# Shaping an antibody against a Hyphomicrobiales surface antigen

A lysine reaches out from a strand of our target, a surface antigen domain-containing protein from Hyphomicrobiales. Together with an arginine, it brings positive charge to a site made largely of aliphatic and polar side chains, spread over strands, a loop and a stretch of helix.

Target sequence: MEEMVDRSIVTNSIAPAKPATPAEAPDQTSDRNMVRNAVSAADLHAAAEQPTAWANTDTGATGVITAIKEVRAGDVICRQFQTSRQRFDGVALYNGEACTKGQGEWTLTRFNEGS

Starting antibody Fv: VH: QVQLQQSGADLVRPGASVKLSCTASGFTFDINQTHWVKQRPEQGLEWIGRIDEDLGITKYAPKFQDKATLTADTSSNTAYLQLSSLTSEDTAVYYCGRNHNMESWGQGTTLTVSS VL: DIVMTQSQKLMSTSVGDRVSITCKASQIVLHQLAWYQQKPGQSPKPLIYLALLRFTGVPDRFTGSGSGTDFTLTINNVQSDDLADYFCLQILFSPRTFGAGTKLELK

Predicted complex (target, then binder):
């Protein structure tokens, strides 16, 4: 976050996009886990044919994973993805990445609201 | 921020093939999808297909399955639409669009198939 | 294929008015719907994605609403520069399908 504070960024005239809302942090954590699990389990050929919907019954959020790409860095496999996340109060688009941490487990290394 | 430059207008005979291009610039992409769309005045806009360049996977609308071939050259950020066995029904403006929400469109390429 | 129906082919309006353009999907497409503007001789320009969100640079007088099957593009305070064709696109199911468009013109 602090590395994003570049003084060449238009200050004062553009509100920072901000906002992981603190009131929604537990729901966002739960939704992040749902998305990580969907991304790690995806069949890349099926996902490339059409977007994959997800739903989190614990939070009520839904979304559609609209793009997914796999890259390899040595023994680590990462999946970069884009997903919508819709809640009762709106919808947003997220860009993220999940990577293997060995032995078939995945961790979400990036999940940022974006344009 | 992404700009898409398409190849120039083309006049071809029935039965020939043509290869249209779409070059992307001015961006850094995590995930690269190029979509192709055909426009005729009386038929409106028709989605031809897409290519997921990083996965090497294509998807076509059934109507275009035997007409169109999508390829890409990632080193030049260029996607291609090849149309075969051209007829007068292929006379149209062809657009490329970038990524899932087609947030960038090329300027269009007019193809005229004339007997 | 999913049919996207824009029931109004032509709408007449005056500068300053509020106009609503509708799009209905033949089955549920969630929020996976976009709106585009096209002027004669130009490529389509992006307006709205995910049914609700404006693309960068789109004036806030353009708003999208709806989900599922019924979607609306609303133009508040219509300007002469807004006179164009408007069409929706569903992007959930393959093949992607466009509405036939709604032309907005001055009375």
């Amino acid at each position: 976050m602090e590395e994003m504070v570049d003084r060449s960024i238009v200050t004062n005239s553009i509100a920072p996009a901000k906002p992981a809302t603190p009131a929604e942090a537990p729901d966002q954590t739960s939704d992040r886990n749902m998305v990580r699990n969907a991304v790690s389990a995806a069949d890349l050929h099926a996902a490339a044919e059409q977007p994959t919907a997800w739903a989190n019954t614990d939070t009520g959020a839904t979304g559609v994973i609209t793009a997914i790409k796999e890259v390899r860095a040595g023994d680590v496999i990462c999946r970069q993805f884009q997903t919508s996340r819709q809640r009762f109060d709106g919808v947003a688009l997220y860009n993220g990445e999940a990577c293997t941490k060995g032995q078939g487990e995945w961790t979400l290394t990036r999940f940022n609201e974006g344009s | 921020q992404v700009q898409l430059q398409q190849s120039g207008a083309d006049l071809v005979r029935p039965g020939a093939s043509v290869k249209l291009s779409c070059t992307a610039s001015g961006f850094t992409f995590d995930i690269n999808q190029t979509h192709w769309v055909k426009q005729r005045p009386e038929q409106g806009l028709e989605w031809i297909g897409r290519i997921d360049e990083d996965l090497g996977i294509t998807k076509y609308a059934p109507k275009f399955q035997d007409k169109a071939t999508l390829t890409a050259d990632t080193s030049s950020n260029t996607a291609y639409l090849q149309l075969s066995s051209l007829t007068s029904e292929d006379t149209a403006v062809y657009y490329c669009g970038r990524n899932h929400n087609m947030e960038s469109w090329g300027q269009g390429t007019t193809l005229t198939v004339s007997s | 294929d999913i049919v996207m129906t824009q029931s109004q082919k032509l709408m007449s309006t005056s500068v300053g008015d509020r106009v609503s353009i509708t799009c209905k999907a033949s089955q549920i497409v969630l929020h996976q719907l976009a709106w585009y503007q096209q002027k004669p001789g130009q490529s389509p320009k992006p307006l709205i994605y995910l049914a609700l969100l404006r693309f960068t640079g789109v004036p806030d007088r353009f708003t999208g609403s709806g989900s599922g099957t019924d979607f609306t593009l609303t133009i508040n305070n219509v300007q002469s520069d807004d006179l164009a064709d408007y069409f929706c696109l569903q992007i959930l199911f393959s093949p992607r399908t466009f509405g036939a468009g709604t032309k907005l013109e001055l009375k």

Antibody residues are labelled heavy or light and numbered sequentially along each chain. At the start, the heavy chain meets that lysine, target Lys69, while the light chain covers target Val64, Val91 and Leu93. Every structure and outcome here is a computed prediction, and none is a laboratory measurement. Each step alters the template, meaning the best design so far.

## 1. Heavy 57 and 102

Q: What happens with heavy Ile57Tyr in CDR-H2 and heavy Met102Phe in CDR-H3?

A: The pair is predicted to bind better and becomes the template. Isoleucine rests against target His45 and Ala48 on the helix, whereas tyrosine keeps only Ala48. Neither residue at heavy 102 steadily engages the target, so the contacts leave the gain unexplained.

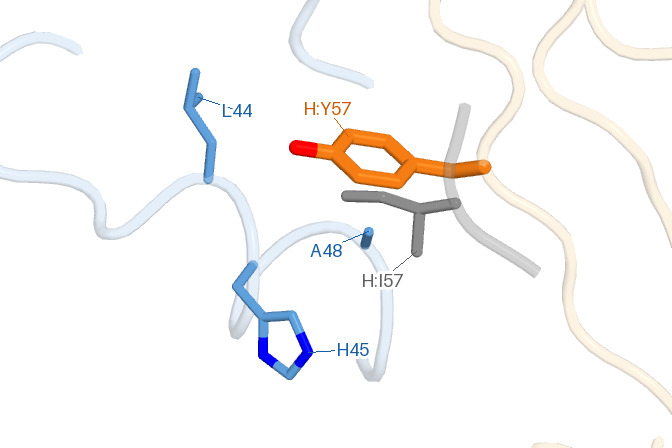
Heavy Ile57Tyr, with the old side chain gray, the new one orange, and target Leu44, His45 and Ala48 blue. Throughout, dashed lines are the polar contacts of just the one model drawn; some don't hold up in repeat predictions, and the text doesn't count them.

## 2. Heavy 29 and light 31

Q: How do heavy Phe29Tyr and light His31Asn, in each chain's first CDR, fare?

A: They score far below the template, and the variant cannot be placed reliably. The histidine lies against target Gly63 and Val91 and hydrogen-bonds to Ser84 and Gln86, a span asparagine may be too small to cover. Heavy Phe29 only grazes target Ser115, though its replacement could also contribute.

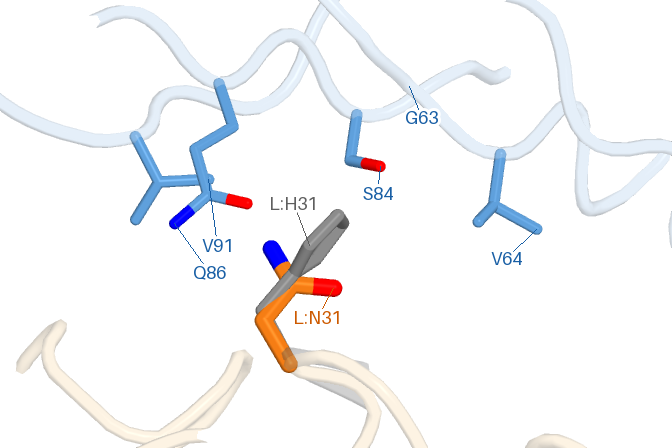
Light His31Asn, overlaid on the template's pose, with target Ser84, Gln86 and Val91.

## 3. Heavy 30 and 54

Q: What about heavy Asp30Leu in CDR-H1 with heavy Asp54Arg in CDR-H2?

A: The predicted effect is strongly negative, with no dependable binding geometry. In the template, heavy Asp30 forms a salt bridge with target Arg110, and heavy Asp54 with target Lys69. Leucine cannot pair with a charge, and arginine probably repels the lysine.

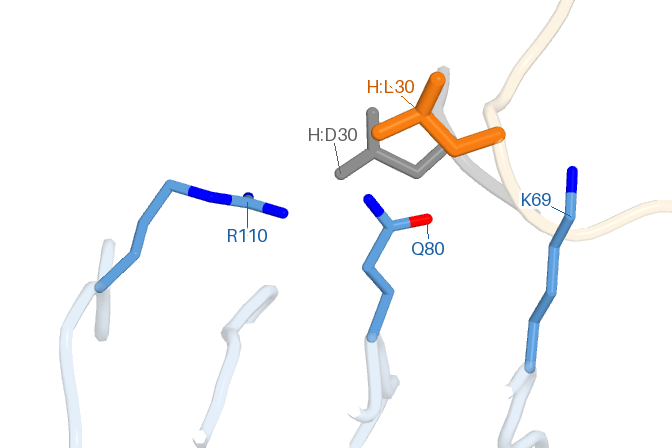
Heavy Asp30Leu with target Lys69, Gln80 and Arg110.

## 4. Light 50 and 52

Q: Suppose CDR-L2 takes light Leu50Glu and Leu52Tyr. What follows?

A: The variant underperforms badly in silico, and its placement is uncertain. Light Leu50 nestles against target Ser84, Val91 and Leu93, and light Leu52 also meets Val91. Burying a charge on this greasy patch is probably costly, although the tyrosine's bulk may matter too.

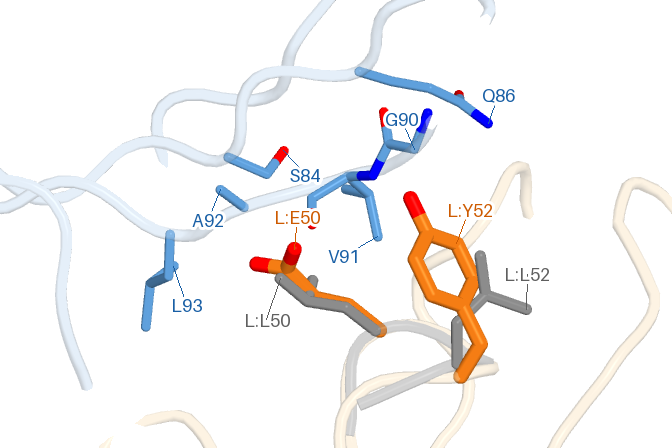
Light Leu50Glu and Leu52Tyr, overlaid on the template's pose, with target Ser84, Val91 and Leu93.

## 5. Light 49 and 52

Q: And light Tyr49Arg, in the framework, with light Leu52Pro?

A: These changes are predicted to weaken binding greatly. Arginine trades the tyrosine's contact with target Leu93 for a hydrogen bond to the backbone of target Ser115, perhaps a poor exchange. Proline still meets target Val91 but may strain the loop.

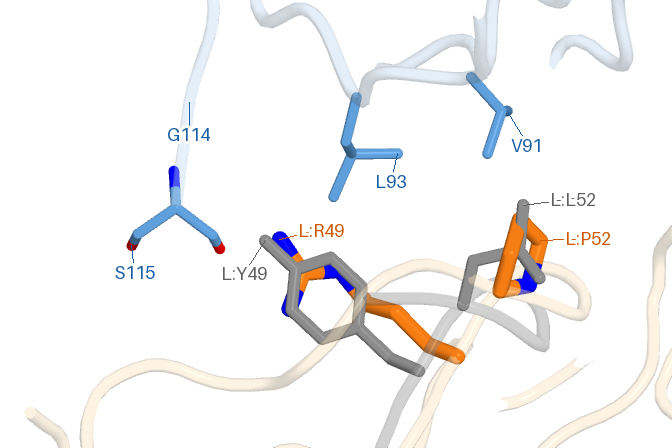
Light Tyr49Arg and Leu52Pro with target Val91, Leu93 and Ser115.

## 6. Heavy 55 and light 92

Q: Where do heavy Leu55Thr in CDR-H2 and light Leu92Ile in CDR-L3 take us?

A: The design scores above the template and replaces it. Threonine gives up the leucine's contact with target Lys69. Isoleucine keeps target Val64 and a backbone hydrogen bond to Gln50 while adding Pro51, and light Tyr49 now reaches target Ser115. Either the added packing or a more polar neighbor for the lysine could help.

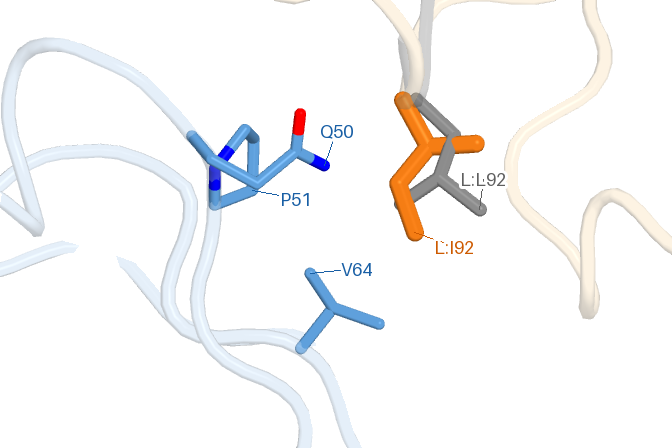
Light Leu92Ile with target Gln50, Pro51 and Val64.

## 7. Heavy 52 and 54

Q: What do heavy Asp52Glu and Asp54Glu do in CDR-H2?

A: The variant is predicted to bind far worse. Heavy 52 skims target Ala48 either way, but heavy Glu54 loses the salt bridge to target Lys69. Light Ile92 also loses its bond to target Gln50. Since charge is unchanged, side-chain length appears to matter.

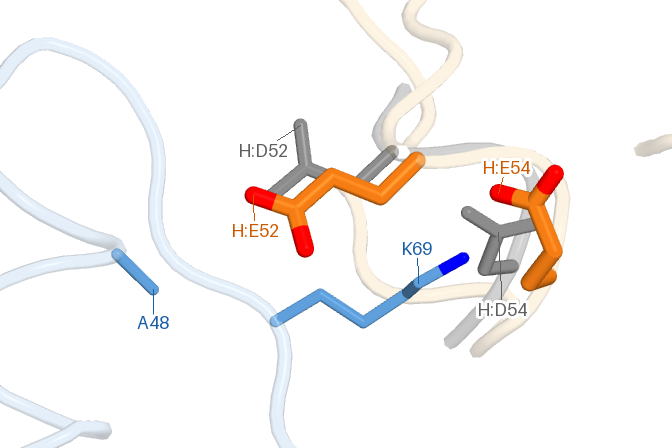
Heavy Asp54Glu and Asp52Glu with target Ala48 and Lys69.

## 8. Heavy 50 and light 32

Q: How about heavy Arg50Phe in CDR-H2 and light Gln32Tyr in CDR-L1?

A: They score far below the template, leaving no trustworthy pose. The arginine donates a hydrogen bond to the backbone of target Ala48, which phenylalanine's side chain cannot do. The glutamine sits against target Val64 and bonds to Ser84, where a tyrosine ring may be crowded.

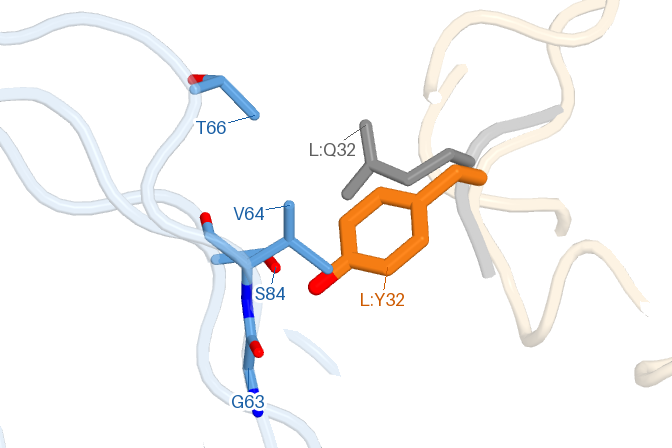
Light Gln32Tyr, overlaid on the template's pose, with target Val64, Thr66 and Ser84.

## 9. Light 32 and 91

Q: What comes of light Gln32Glu together with light Ile91Leu in CDR-L3?

A: The predicted effect is positive, and both changes carry forward. Glutamate stays against target Val64 without the bond to Ser84, while leucine just brushes target Pro51. Light Tyr49 lets go of target Ser115, and light Ile92 loses its bond to target Gln50. These contacts, mostly losses, do not explain the improvement.

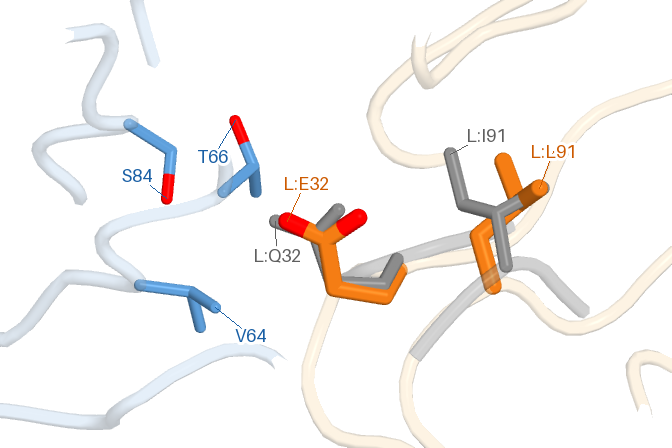
Light Gln32Glu and Ile91Leu with target Val64, Thr66 and Ser84.

## 10. Heavy 50 and light 50

Q: What would you expect from heavy Arg50Tyr and light Leu50Phe?

A: Predicted binding is much weaker, and the complex has no reliable arrangement. Tyrosine may fail to reproduce the arginine's bond to target Ala48. Phenylalanine remains hydrophobic, but its flat ring may fit poorly among target Ser84, Val91 and Leu93.

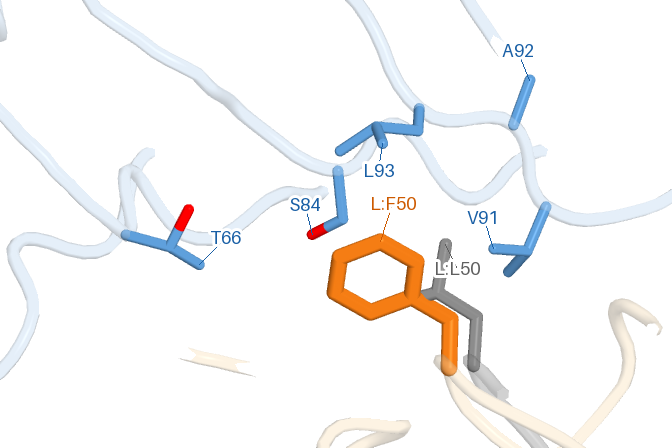
Light Leu50Phe with target Ser84, Val91 and Leu93.

## 11. Heavy 30 and light 91

Q: How does the design respond to heavy Asp30Glu and light Leu91Phe?

A: It underperforms the template by a wide margin in silico. Aspartate bridges to target Arg110, lies against Gln80 and makes a backbone hydrogen bond to Lys69, whereas glutamate only grazes Lys69 and Arg110. Again, length may be the problem. Light 91 stays marginal at target Pro51, but light His31 loses target Gly63 and its bond to Ser84, which now bonds to light Glu32.

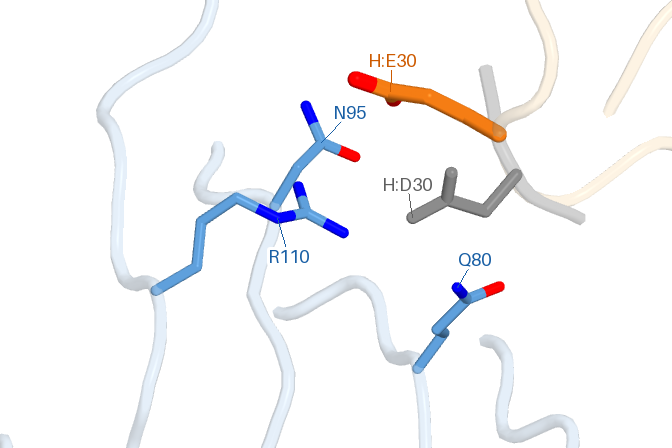
Heavy Asp30Glu with target Gln80, Asn95 and Arg110.

## 12. Light 30 and 50

Q: What if light Leu30Tyr in CDR-L1 accompanies light Leu50Lys?

A: The predicted effect is large and negative, with the pose left in doubt. Light Leu30 has only glancing contact with target Ala53 and Val64. Suspicion therefore falls more on the lysine, which would put a charge against hydrophobic target Val91 and Leu93.

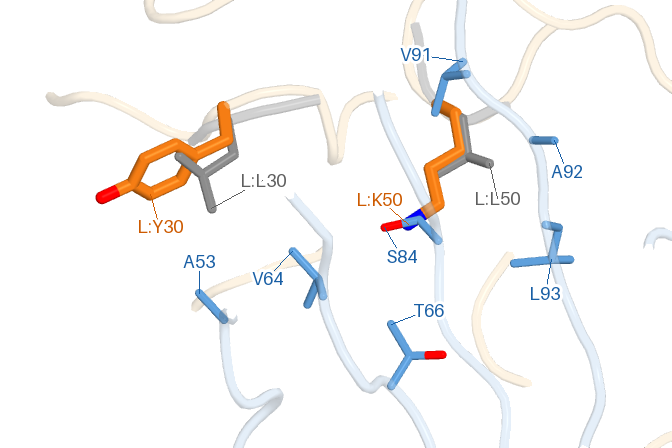
Light Leu50Lys and Leu30Tyr, overlaid on the template's pose, with target Ala53, Val64, Val91 and Leu93.

## 13. Heavy 30 and 57

Q: How do two amides, heavy Asp30Asn and Tyr57Gln, compare with the template?

A: They score far below it and yield no convincing placement. Asparagine has aspartate's size but lacks the charge for a salt bridge with target Arg110. Removing the tyrosine ring, which by now covers target Ala48 and Glu49, may add to the cost.

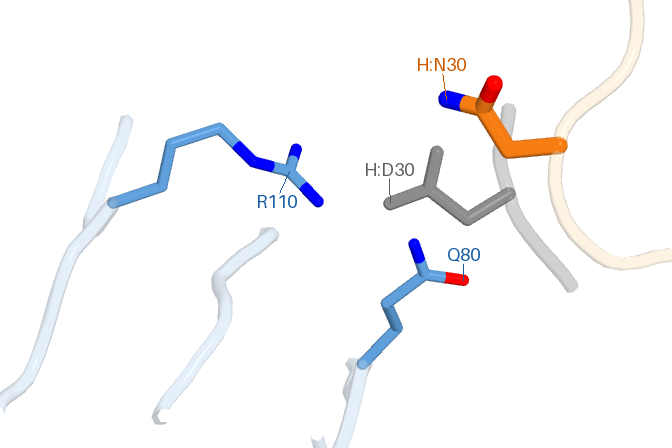
Heavy Asp30Asn, overlaid on the template's pose, with target Gln80 and Arg110.

## 14. Heavy 101 and light 92

Q: What about heavy Asn101Tyr in CDR-H3 with the reversion light Ile92Leu?

A: This pair outperforms the template in silico and is kept. Tyrosine settles against target Leu93, which asparagine scarcely reaches. Meanwhile, light 92 loosens on target Pro51 and Val64, and light His31 no longer presses against target Gln86. The ring's hydrophobic contact is the likelier benefit, though it is not tested alone.

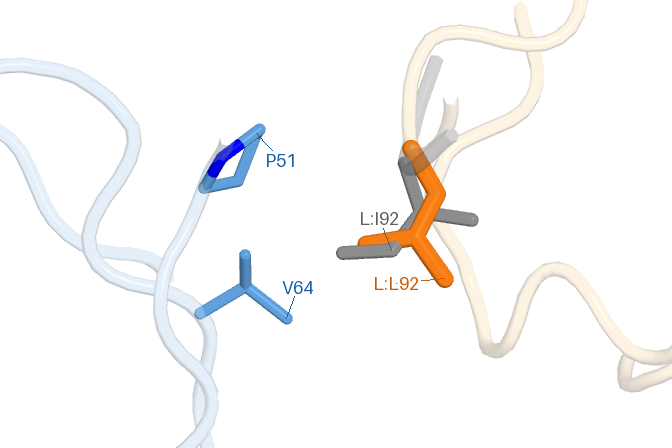
Light Ile92Leu with target Pro51 and Val64.

## 15. Heavy 54 and 57, light 30 and 96

Q: What is the net effect of heavy Asp54Glu and Tyr57His with light Leu30Phe and Arg96Ser?

A: The variant is predicted to bind worse. Glutamate touches target Lys69 but again forms no salt bridge, a plausible cause. The light changes drop faint contacts with target Val64 and Pro51. On the other side of the ledger, heavy His57 keeps target Ala48 and hydrogen-bonds to Glu49, and light His31 regains its fit against target Gln86.

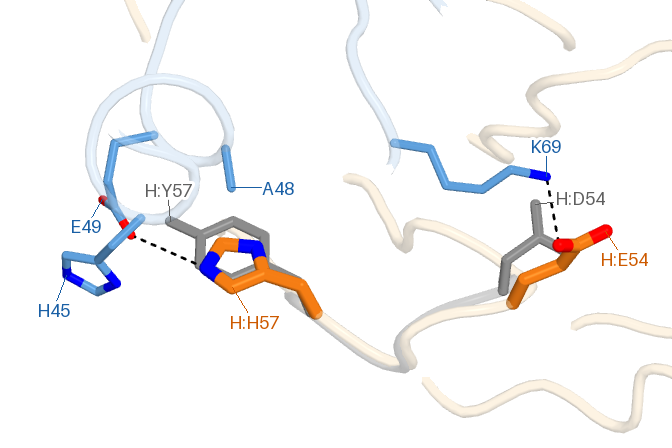
Heavy Tyr57His and Asp54Glu with target Ala48, Glu49 and Lys69.

## 16. Heavy 57 and light 49

Q: Where do heavy Tyr57Asp and light Tyr49Ser leave us?

A: They are predicted to weaken binding sharply. The heavy tyrosine covers target Ala48 and Glu49, the light one target Leu93 and Ser115, and neither short replacement holds a lasting contact. The aspartate may also be repelled by target Glu49.

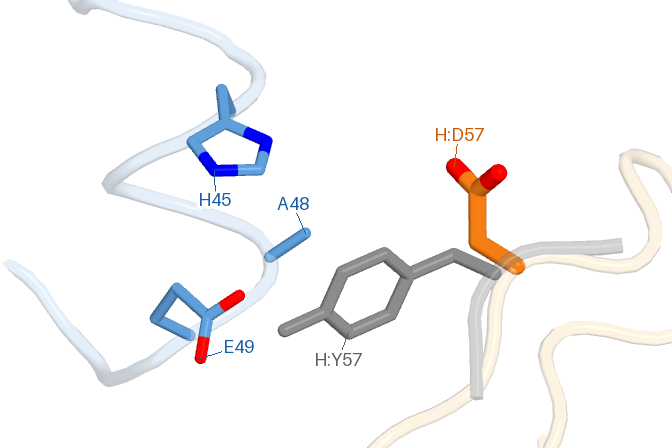
Heavy Tyr57Asp with target His45, Ala48 and Glu49.

## 17. Heavy 29, light 52, 53 and 96

Q: What happens with heavy Phe29Ser plus light Leu52Ser, Leu53Asn and Arg96Pro?

A: The set is predicted to strengthen binding and is adopted. Light Asn53 exchanges packing against target Val91 for a hydrogen bond to its backbone, light Ser52 only brushes that valine, and light Leu50 gains target Ala92. Heavy 29 has no stable contact either way, light 96 loses its faint touch on target Pro51, and heavy Ile31 leaves target Ile68. A closer fit of CDR-L2 along the strand may explain the gain, but no single change can claim it.

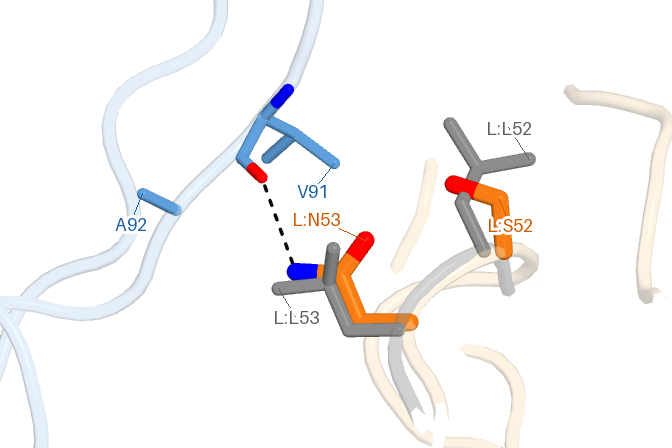
Light Leu53Asn and Leu52Ser with target Val91 and Ala92.

## The resulting design

The design from step 17 is the best overall. It scores far above the start, and its interface is predicted with confidence. It carries heavy Phe29Ser, Leu55Thr, Ile57Tyr, Asn101Tyr and Met102Phe, with light Gln32Glu, Leu52Ser, Leu53Asn, Ile91Leu and Arg96Pro.

Final sequence: VH: QVQLQQSGADLVRPGASVKLSCTASGFTSDINQTHWVKQRPEQGLEWIGRIDEDTGYTKYAPKFQDKATLTADTSSNTAYLQLSSLTSEDTAVYYCGRNHYFESWGQGTTLTVSS VL: DIVMTQSQKLMSTSVGDRVSITCKASQIVLHELAWYQQKPGQSPKPLIYLASNRFTGVPDRFTGSGSGTDFTLTINNVQSDDLADYFCLQLLFSPPTFGAGTKLELK

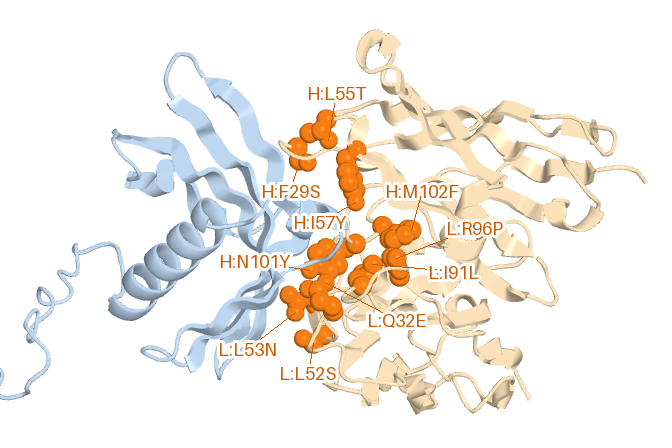
The whole final complex, with the target pale blue, the antibody pale orange, and side chains that differ from the start as orange spheres.

## What this target wants

Because the changes always come in groups, these preferences are inferences. On the heavy side, the predictions favor aspartates at 30 and 54, facing target Arg110 and Lys69. At the helix they favor heavy Arg50 bonding to the backbone of target Ala48, with heavy Tyr57 alongside. Heavy Ile31, on target Ala67 and Phe81, and heavy His100, on target Thr66, also carry contacts but are never varied.

Around target Val91 and Leu93, the predictions favor leucine at light 50 and tyrosines at light 49 and heavy 101. Polar partners complete the patch: light His31 bonds to target Ser84 and Gln86, and light Asn53 to the backbone of target Val91. Medium-sized side chains at light 32 and 92 cover target Val64.

The predictions argue against lengthening, neutralizing or reversing the charged partners of the target's lysine and arginine, putting a ring at heavy 50, putting a ring or a charge at light 50, and stripping the tyrosines from heavy 57 and light 49.